The target is an EthD domain-containing protein from Gammaproteobacteria. Its binding site spans a helical surface and neighbouring strands, together with a loop, and mixes hydrophobic side chains with charged ones.

Target sequence: MIKYSVLYPNIANGTFDHDYYRDVHLPLIKRRMGEFCHSYAIDKMPEGAPAEAPFVAACHIYCNSMEDFEKGMKDNAADFVADVANFTNIEPVKMIFDVVV

Starting sequence of the 92-residue minibinder: NLSDEERKKILQEALDKHRKIFKEHKDFVEKNLDPPSKRYSGLFLNEIEALLNPLEEIIKKGGDALDKAEKLLPFLGLALDRFYREHIKPNQ

Backbone model:
């Protein structure tokens, strides 16, 4: 199992619509990737976290394999990226991990 | 205030610049990374290529499609720059 993680840094003049991300963007990704997306998680900084926290939001897309990730992203990446402007102006950090547990 | 033809020209010039950078990144990965690293970095190259490939057709189509191209090209530029910083620069 692998995890594709997308983290949004806390930048000056950064904006992030957490409700759109939760209710529109990730559901679009899950719908388009279908079974190639095993599951996903969405994170935001909790109330009371320091104003200088390094990230404001994240998602994690779990795939059974790197091949499933590639199949799920094929033909869909442009539509996913086109939707980004609807919820943020932040350049994300993107990583792929092996899931150990 | 820009005509569709002026918008197409600006977008096509940006796309051509990004295709050149993408090719440079792909060539670097092929020539310089070991098989596991080539596989890992290749996943992100495939993601960038999946964004790059439809843009030629979108710009050619023109009209309302140009709004989508104008939204996508800045993110493509950021993705290429990030790929350089994370996958190219550390391996030079």
């Amino acid at each position: 199992m692998i995890k594709y993680s997308v983290l949004y840094p806390n930048i000056a003049n950064g904006t992030f619509d957490h409700d759109y991300y939760r209710d529109v963007h990730l559901p679009l990704i899950k719908r388009r990737m279908g079974e190639f997306c095993h599951s996903y998680a969405i994170d935001k900084m909790p109330e009371g976290a320091p104003a200088e926290a390094p990230f404001v939001a994240a998602c994690h897309i779990y795939c059974n394999s790197m091949e499933d990730f590639e199949k799920g992203m094929k033909d869909n990446a442009a539509d996913f990226v086109a939707d980004v402007a609807n919820f943020t102006n932040i350049e994300p950090v993107k990583m792929i991990f092996d899931v150990v547990v | 205030n820009l005509s569709d033809e002026e918008r197409k020209k600006i977008l096509q010039e940006a796309l051509d610049k990004h295709r050149k950078i993408f090719k440079e990144h792909k060539d670097f990965v092929e020539k310089n990374l070991d098989p596991p690293s080539k596989r890992y970095s290749g996943l992100f190259l495939n993601e960038i290529e999946a964004l790059l490939n439809p843009l030629e057709e979108i710009i050619k189509k023109g009209g309302d499609a140009l709004d989508k191209a104008e939204k996508l090209l800045p993110f493509l530029g950021l993705a290429l720059d990030r790929f350089y910083r994370e996958h190219i620069k550390p391996n030079q």

The binder uses its second and third helices to meet the target's helical residues between M66 and A85, the loop from I90 to P92, and strand residues including Y4 and V93 to I96. All structures and binding effects described here come from computation rather than measurement. Each candidate is made from the parent sequence, meaning the best design so far, and compared with it. Every swap is in the binder.

## Candidate 1

Judge the E47R and L78I variant: does predicted binding drop?

Yes, it drops sharply. In the parent sequence, binder E47 hydrogen-bonds to target Y4, rests against M73 and forms a salt bridge with K94, while binder L78 touches target E91. The variant cannot be placed reliably. Reversing the charge beside the target's lysine is a plausible cause, though L78I may contribute.

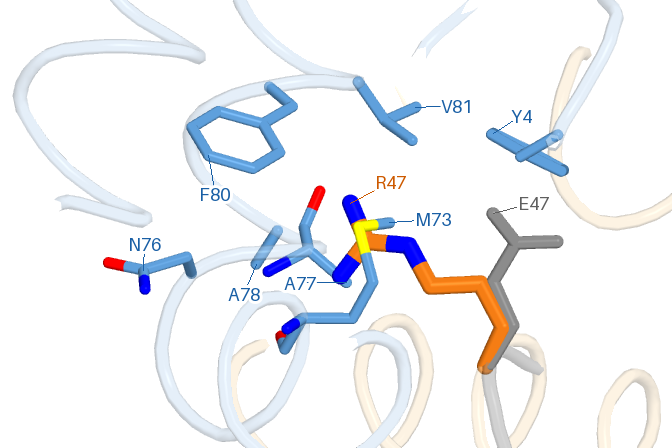
E47R is overlaid on the parent's pose near target Y4, M73 and V81, with the old side chain gray, the new one orange and target residues blue. In every panel, a dashed line is a polar contact in that particular model; only those that persist from model to model count as bonds in the text.

## Candidate 2

What is the expected affinity change for R39H with K68N?

A decrease. Binder R39 lies against target M66 and pairs with E70, and binder K68 pairs with target D79. The new binding geometry is uncertain, but neither asparagine nor a mostly uncharged histidine is likely to replace those salt bridges.

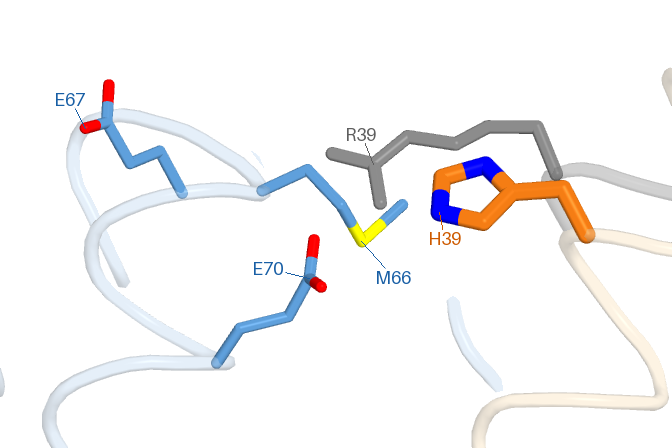
R39H is shown with target M66, E67 and E70.

## Candidate 3

How does E47Y with K68V stack up against the parent sequence on predicted binding?

Far behind it. Both swaps remove charged partners, one for target K94 and one for target D79. No dependable structure emerges, so it remains an inference that the lost charges, and perhaps tyrosine's bulk, do the damage.

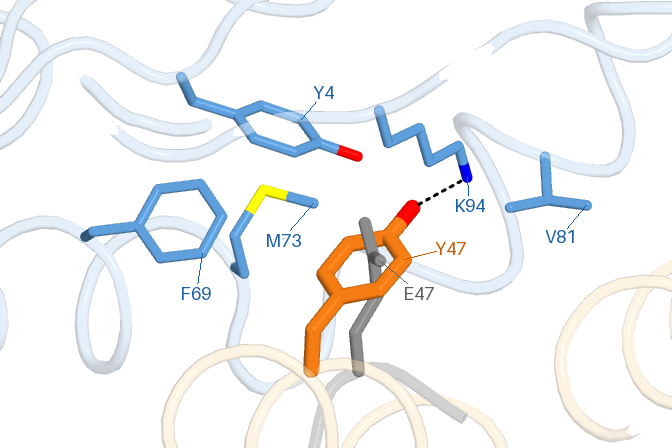
E47Y appears among target Y4, F69, M73, V81 and K94.

## Candidate 4

Would P54Y with F75Y make the binder better?

Probably, yes: the predicted gain is large. On helix 2, binder P54 only grazes target A78, whereas Y54 sits against target A82. On helix 3, binder F75 meets target V81 and V84, while Y75 keeps V84 and reaches the target loop at I90, E91 and P92.

Elsewhere, binder L43, A50 and A79 gain contacts with target F69, A77 and E91, respectively. Binder N46 loses its hydrogen bond to target E70, binder L51 leaves target A78, and binder K68 loses its salt bridge. Broader packing may outweigh these losses, though neither swap can take sole credit. This becomes the parent sequence.

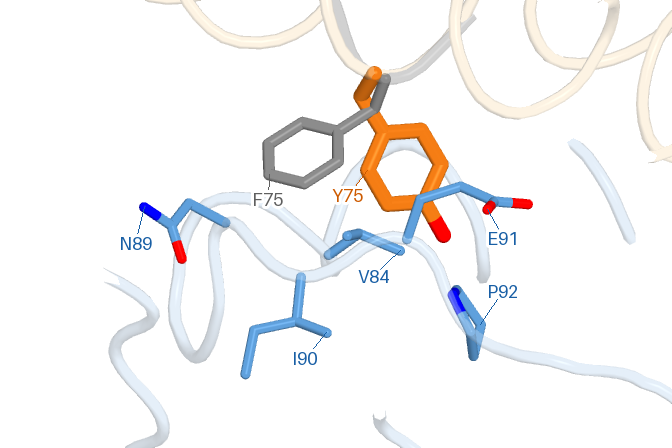
F75Y is shown near target V84, I90, E91 and P92, with the old binder overlaid on the new pose.

## Candidate 5

Does L78E with R82Y retain, exceed or fall short of the parent sequence's modelled binding?

It falls far short. Binder L78 and R82 both lean on target E91. The arginine also forms a salt bridge with it, contacts target P92 and V93, and hydrogen-bonds to the P92 backbone. Binder Y82 instead bonds to the backbone of target K94, and binder E78 brings a negative charge close to target E91. Attraction probably gives way to repulsion.

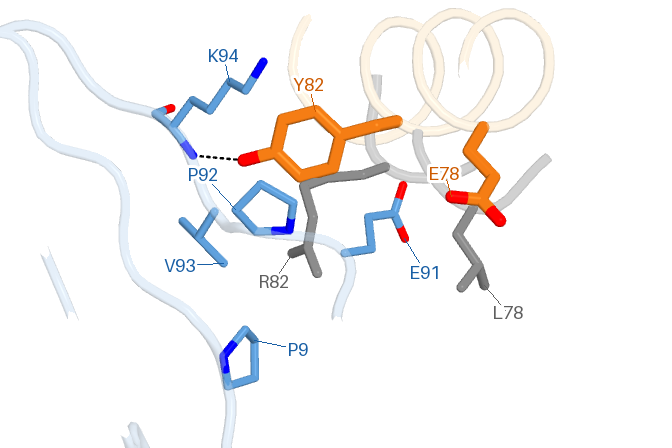
R82Y and L78E are drawn with target P9, E91, P92, V93 and K94.

## Candidate 6

Consider A50W with A79N: does computed binding drop?

Yes, steeply. Binder A50 and A79 fit against target A77 and E91, respectively. The tryptophan instead reaches target E70, M73 and K74, and the asparagine merely brushes target K94. The binder shifts, gaining some contacts but losing its R39 salt bridge and some packing by its L43 and E47. One or both alanine sites may need to stay small for the helices to seat well.

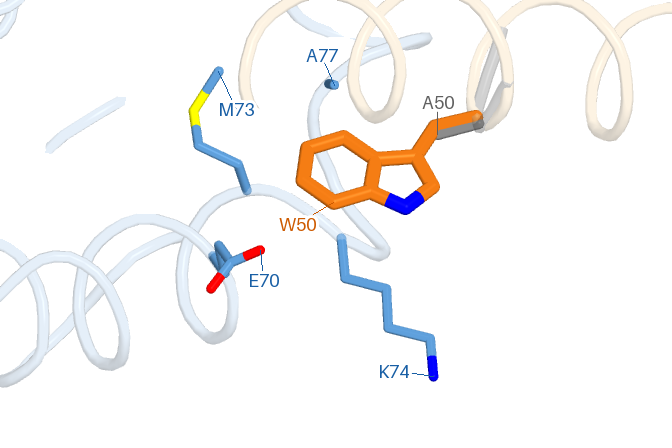
A50W appears beside target E70, M73, K74 and A77, with the old binder superimposed on the new pose.

## Candidate 7

What affinity change is expected from E47P with E86R?

A large decrease. Binder P47 loses the glutamate's interactions with target Y4, M73 and K94, leaving only faint contact with V81 and K94. Binder position 86 hardly meets the target before or after. Proline is therefore the likelier culprit, especially as it tends to disrupt helices.

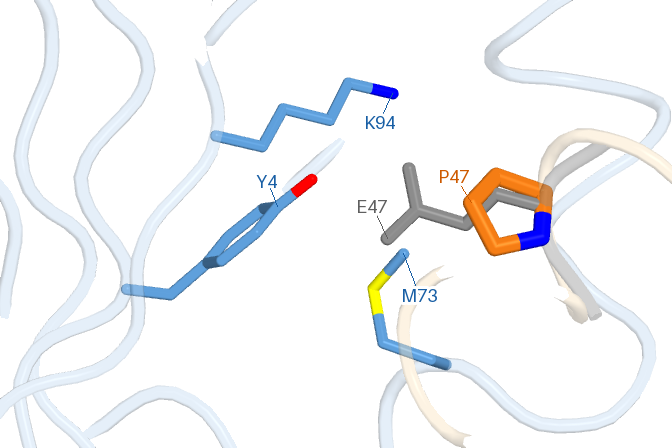
E47P is shown with target Y4, M73 and K94.

## Candidate 8

How does L43F with R82Y compare with the parent sequence on predicted binding?

It lands far behind. Binder L43 nestles among target M66, F69, E70 and I96, where a rigid ring may be too bulky. R82Y also removes the charge that pairs with target E91. Without a trustworthy model of the complex, neither explanation can be checked.

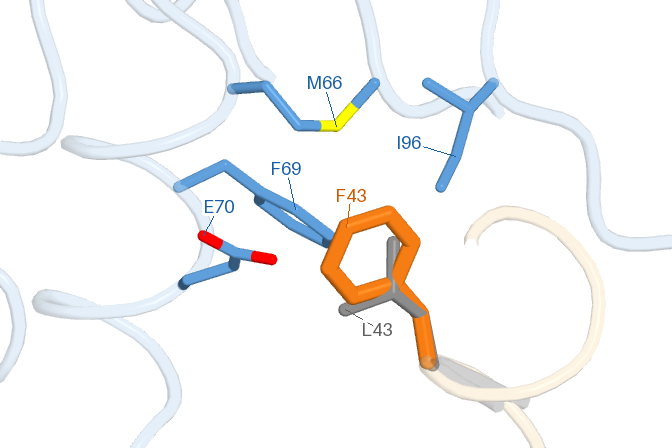
L43F is drawn among target M66, F69, E70 and I96.

## Candidate 9

Would E47Y with R82L improve the binder?

Probably not; it looks much worse in the prediction. The parent's glutamate and arginine form salt bridges with target K94 and E91, and neither replacement carries a charge. The variant's placement is unresolved, which is consistent with losing a polar anchor on each helix.

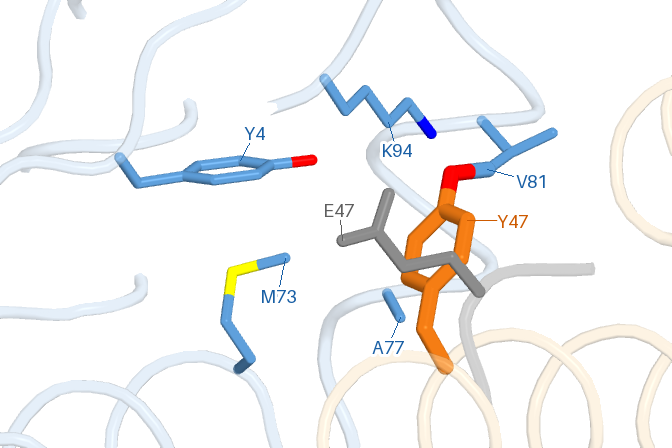
E47Y appears with target Y4, M73, A77, V81 and K94.

## Candidate 10

Is F44M with R82N predicted to retain, exceed or fall short of the parent sequence's binding?

It falls short by a wide margin. Binder M44 touches target K94, M95 and I96, as the phenylalanine does. Binder N82 manages a hydrogen bond to target E91 but loses arginine's salt bridge, backbone bond and packing. This suggests that length and charge matter at position 82, although losing the aromatic ring may also cost something.

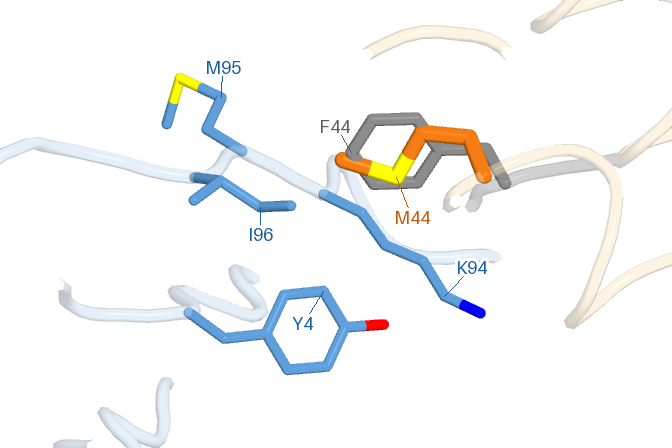
F44M is shown beside target Y4, K94, M95 and I96.

## Candidate 11

Judge E47N with A79K: does modelled binding drop?

Yes, heavily. Asparagine is shorter than binder E47 and cannot form its salt bridge with target K94. Lysine might seem a match for target E91, but it adds bulk where binder A79 already touches that residue. These are only possible causes, since the new contacts cannot be assigned with confidence.

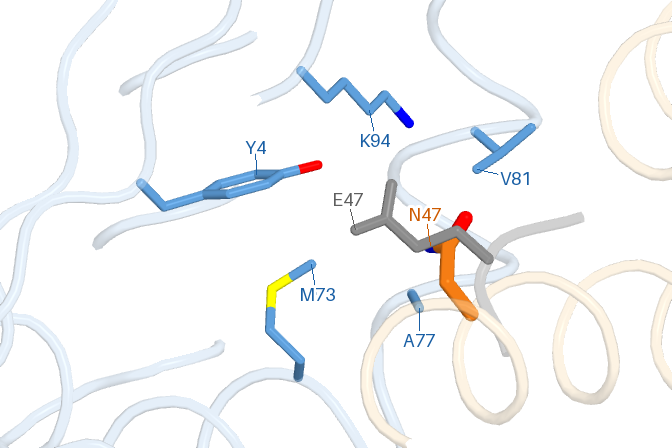
E47N is drawn near target Y4, M73 and K94.

## Candidate 12

What is the expected affinity change for L43A with L51V?

A decrease. Binder A43 scarcely reaches target M66, F69 and I96, which leucine covers, while binder V51 keeps the contact with target V81. Binder Y75 also slips from target V84 and P92. An underfilled hydrophobic patch opposite position 43 seems the likelier cause.

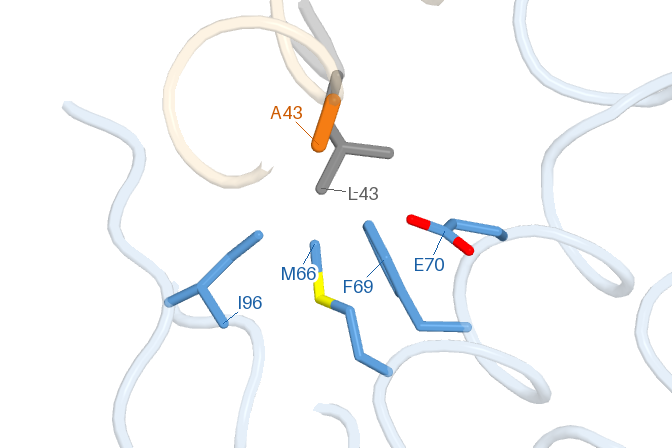
L43A appears with target M66, F69, E70 and I96.

## Candidate 13

How does Y40W with L72V stack up against the parent sequence on computed binding?

Far behind it. Binder Y40 lies against target I96 and hydrogen-bonds to its backbone, and in this parent binder L72 touches target A85. Tryptophan lacks tyrosine's hydroxyl, and valine has less reach than leucine. Either could matter, and the variant yields no reliable arrangement to distinguish them.

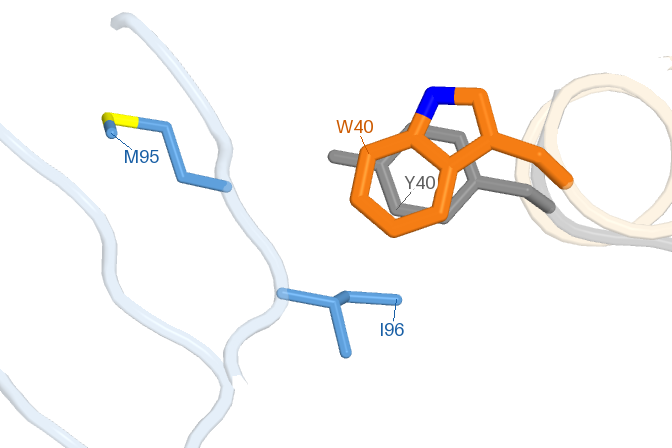
Y40W is shown next to target M95 and I96.

## Candidate 14

Would L51G make the binder better?

Probably, yes: predicted binding improves. Binder L51 presses against target V81, whereas glycine makes little contact, and binder Y54 now meets V81. The contacts alone do not fully explain the gain, especially as glycine usually destabilizes helices. Removing the leucine may relieve crowding. L51G is carried into the parent sequence.

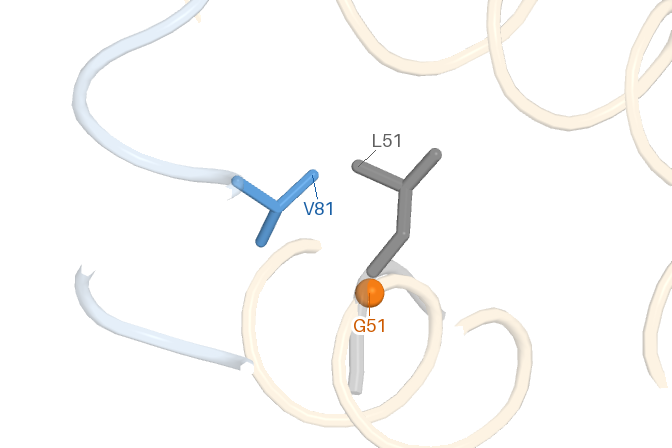
L51G is drawn opposite target V81.

## Candidate 15

Does Y54V with I58R retain, exceed or fall short of the parent sequence's predicted binding?

It exceeds it. Binder Y54 covers target V81 and A82, while the smaller valine covers target A78 and A82. Binder I58 has no lasting contact, but R58 hydrogen-bonds to the backbone of target A82. Compact packing on two alanines and arginine's long polar reach may both help, and their shares cannot be separated. Both swaps join the parent sequence.

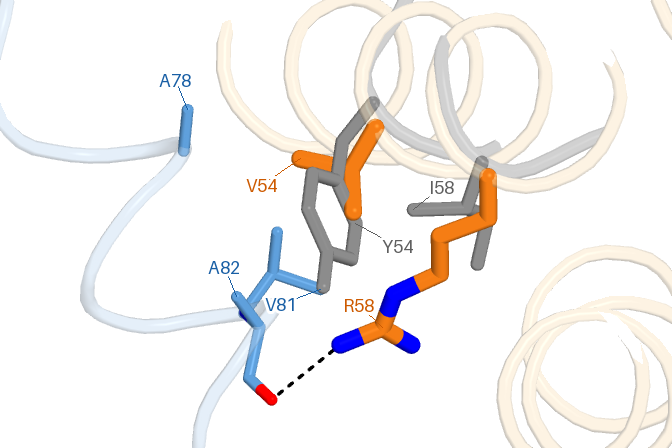
Y54V and I58R appear with target A78, V81 and A82.

## Candidate 16

Consider Y75M: does predicted binding drop?

Yes, it drops. Binder Y75 spans target V84, I90, E91 and P92, whereas methionine touches V84 and N89. Binder R82 also stops resting against target P92. Because this swap is made alone, it supports the inference that a broad aromatic side chain suits the loop better than a slender, flexible one. The parent sequence keeps Y75.

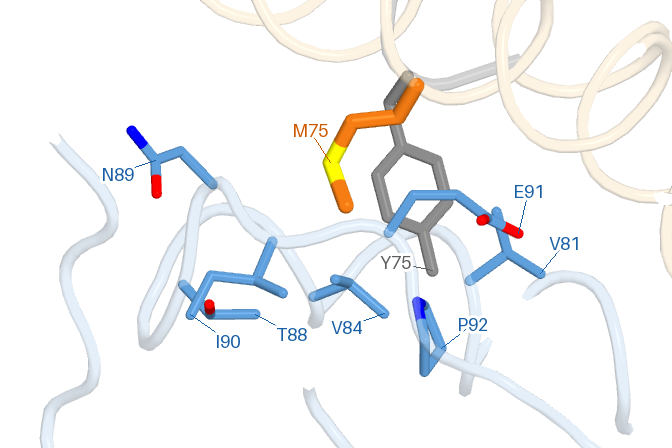
Y75M is shown near target V84, N89, I90, E91 and P92.

## What the target wants

Candidate 15 is the best overall, with far better predicted binding than the start and a confidently modelled interface. It differs from the starting binder by L51G, P54V, I58R and F75Y.

Final sequence: NLSDEERKKILQEALDKHRKIFKEHKDFVEKNLDPPSKRYSGLFLNEIEAGLNVLEERIKKGGDALDKAEKLLPYLGLALDRFYREHIKPNQ

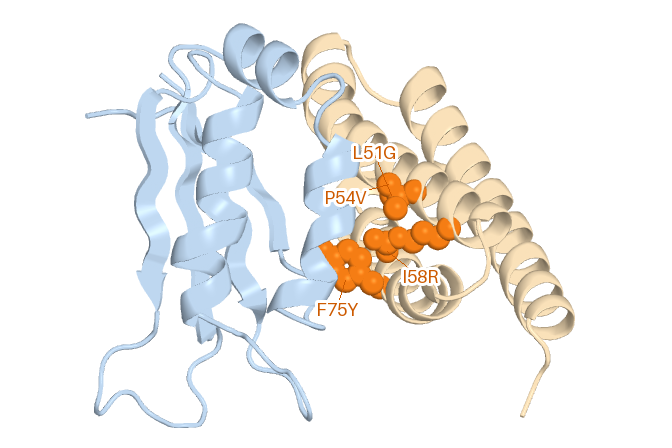
The final complex has the target in pale blue and the binder in pale orange, with side chains that differ from the start as orange spheres.

The predictions favor hydrophobic packing supported by matched charges. On binder helix 2, that means E47 for target Y4 and K94, R39 for target E70, a medium-sized L43 for the patch around target F69, and aromatic Y40 and F44 along the target strand at K94 to I96. Facing the target's A77 to A82 stretch, they favor small binder residues (A50, G51 and V54), with R58 reaching the target backbone. On binder helix 3, they favor Y75 across the target loop, and L78, A79 and a long, positive R82 around target E91.

Most of these preferences are inferred from paired swaps, and only L51G and Y75M are tested alone. With that limit, the predictions argue against removing the charges at binder positions 47 and 82, placing an acid beside target E91, putting proline at binder position 47, enlarging binder A50 and A79, or making binder L43 much smaller or bulkier.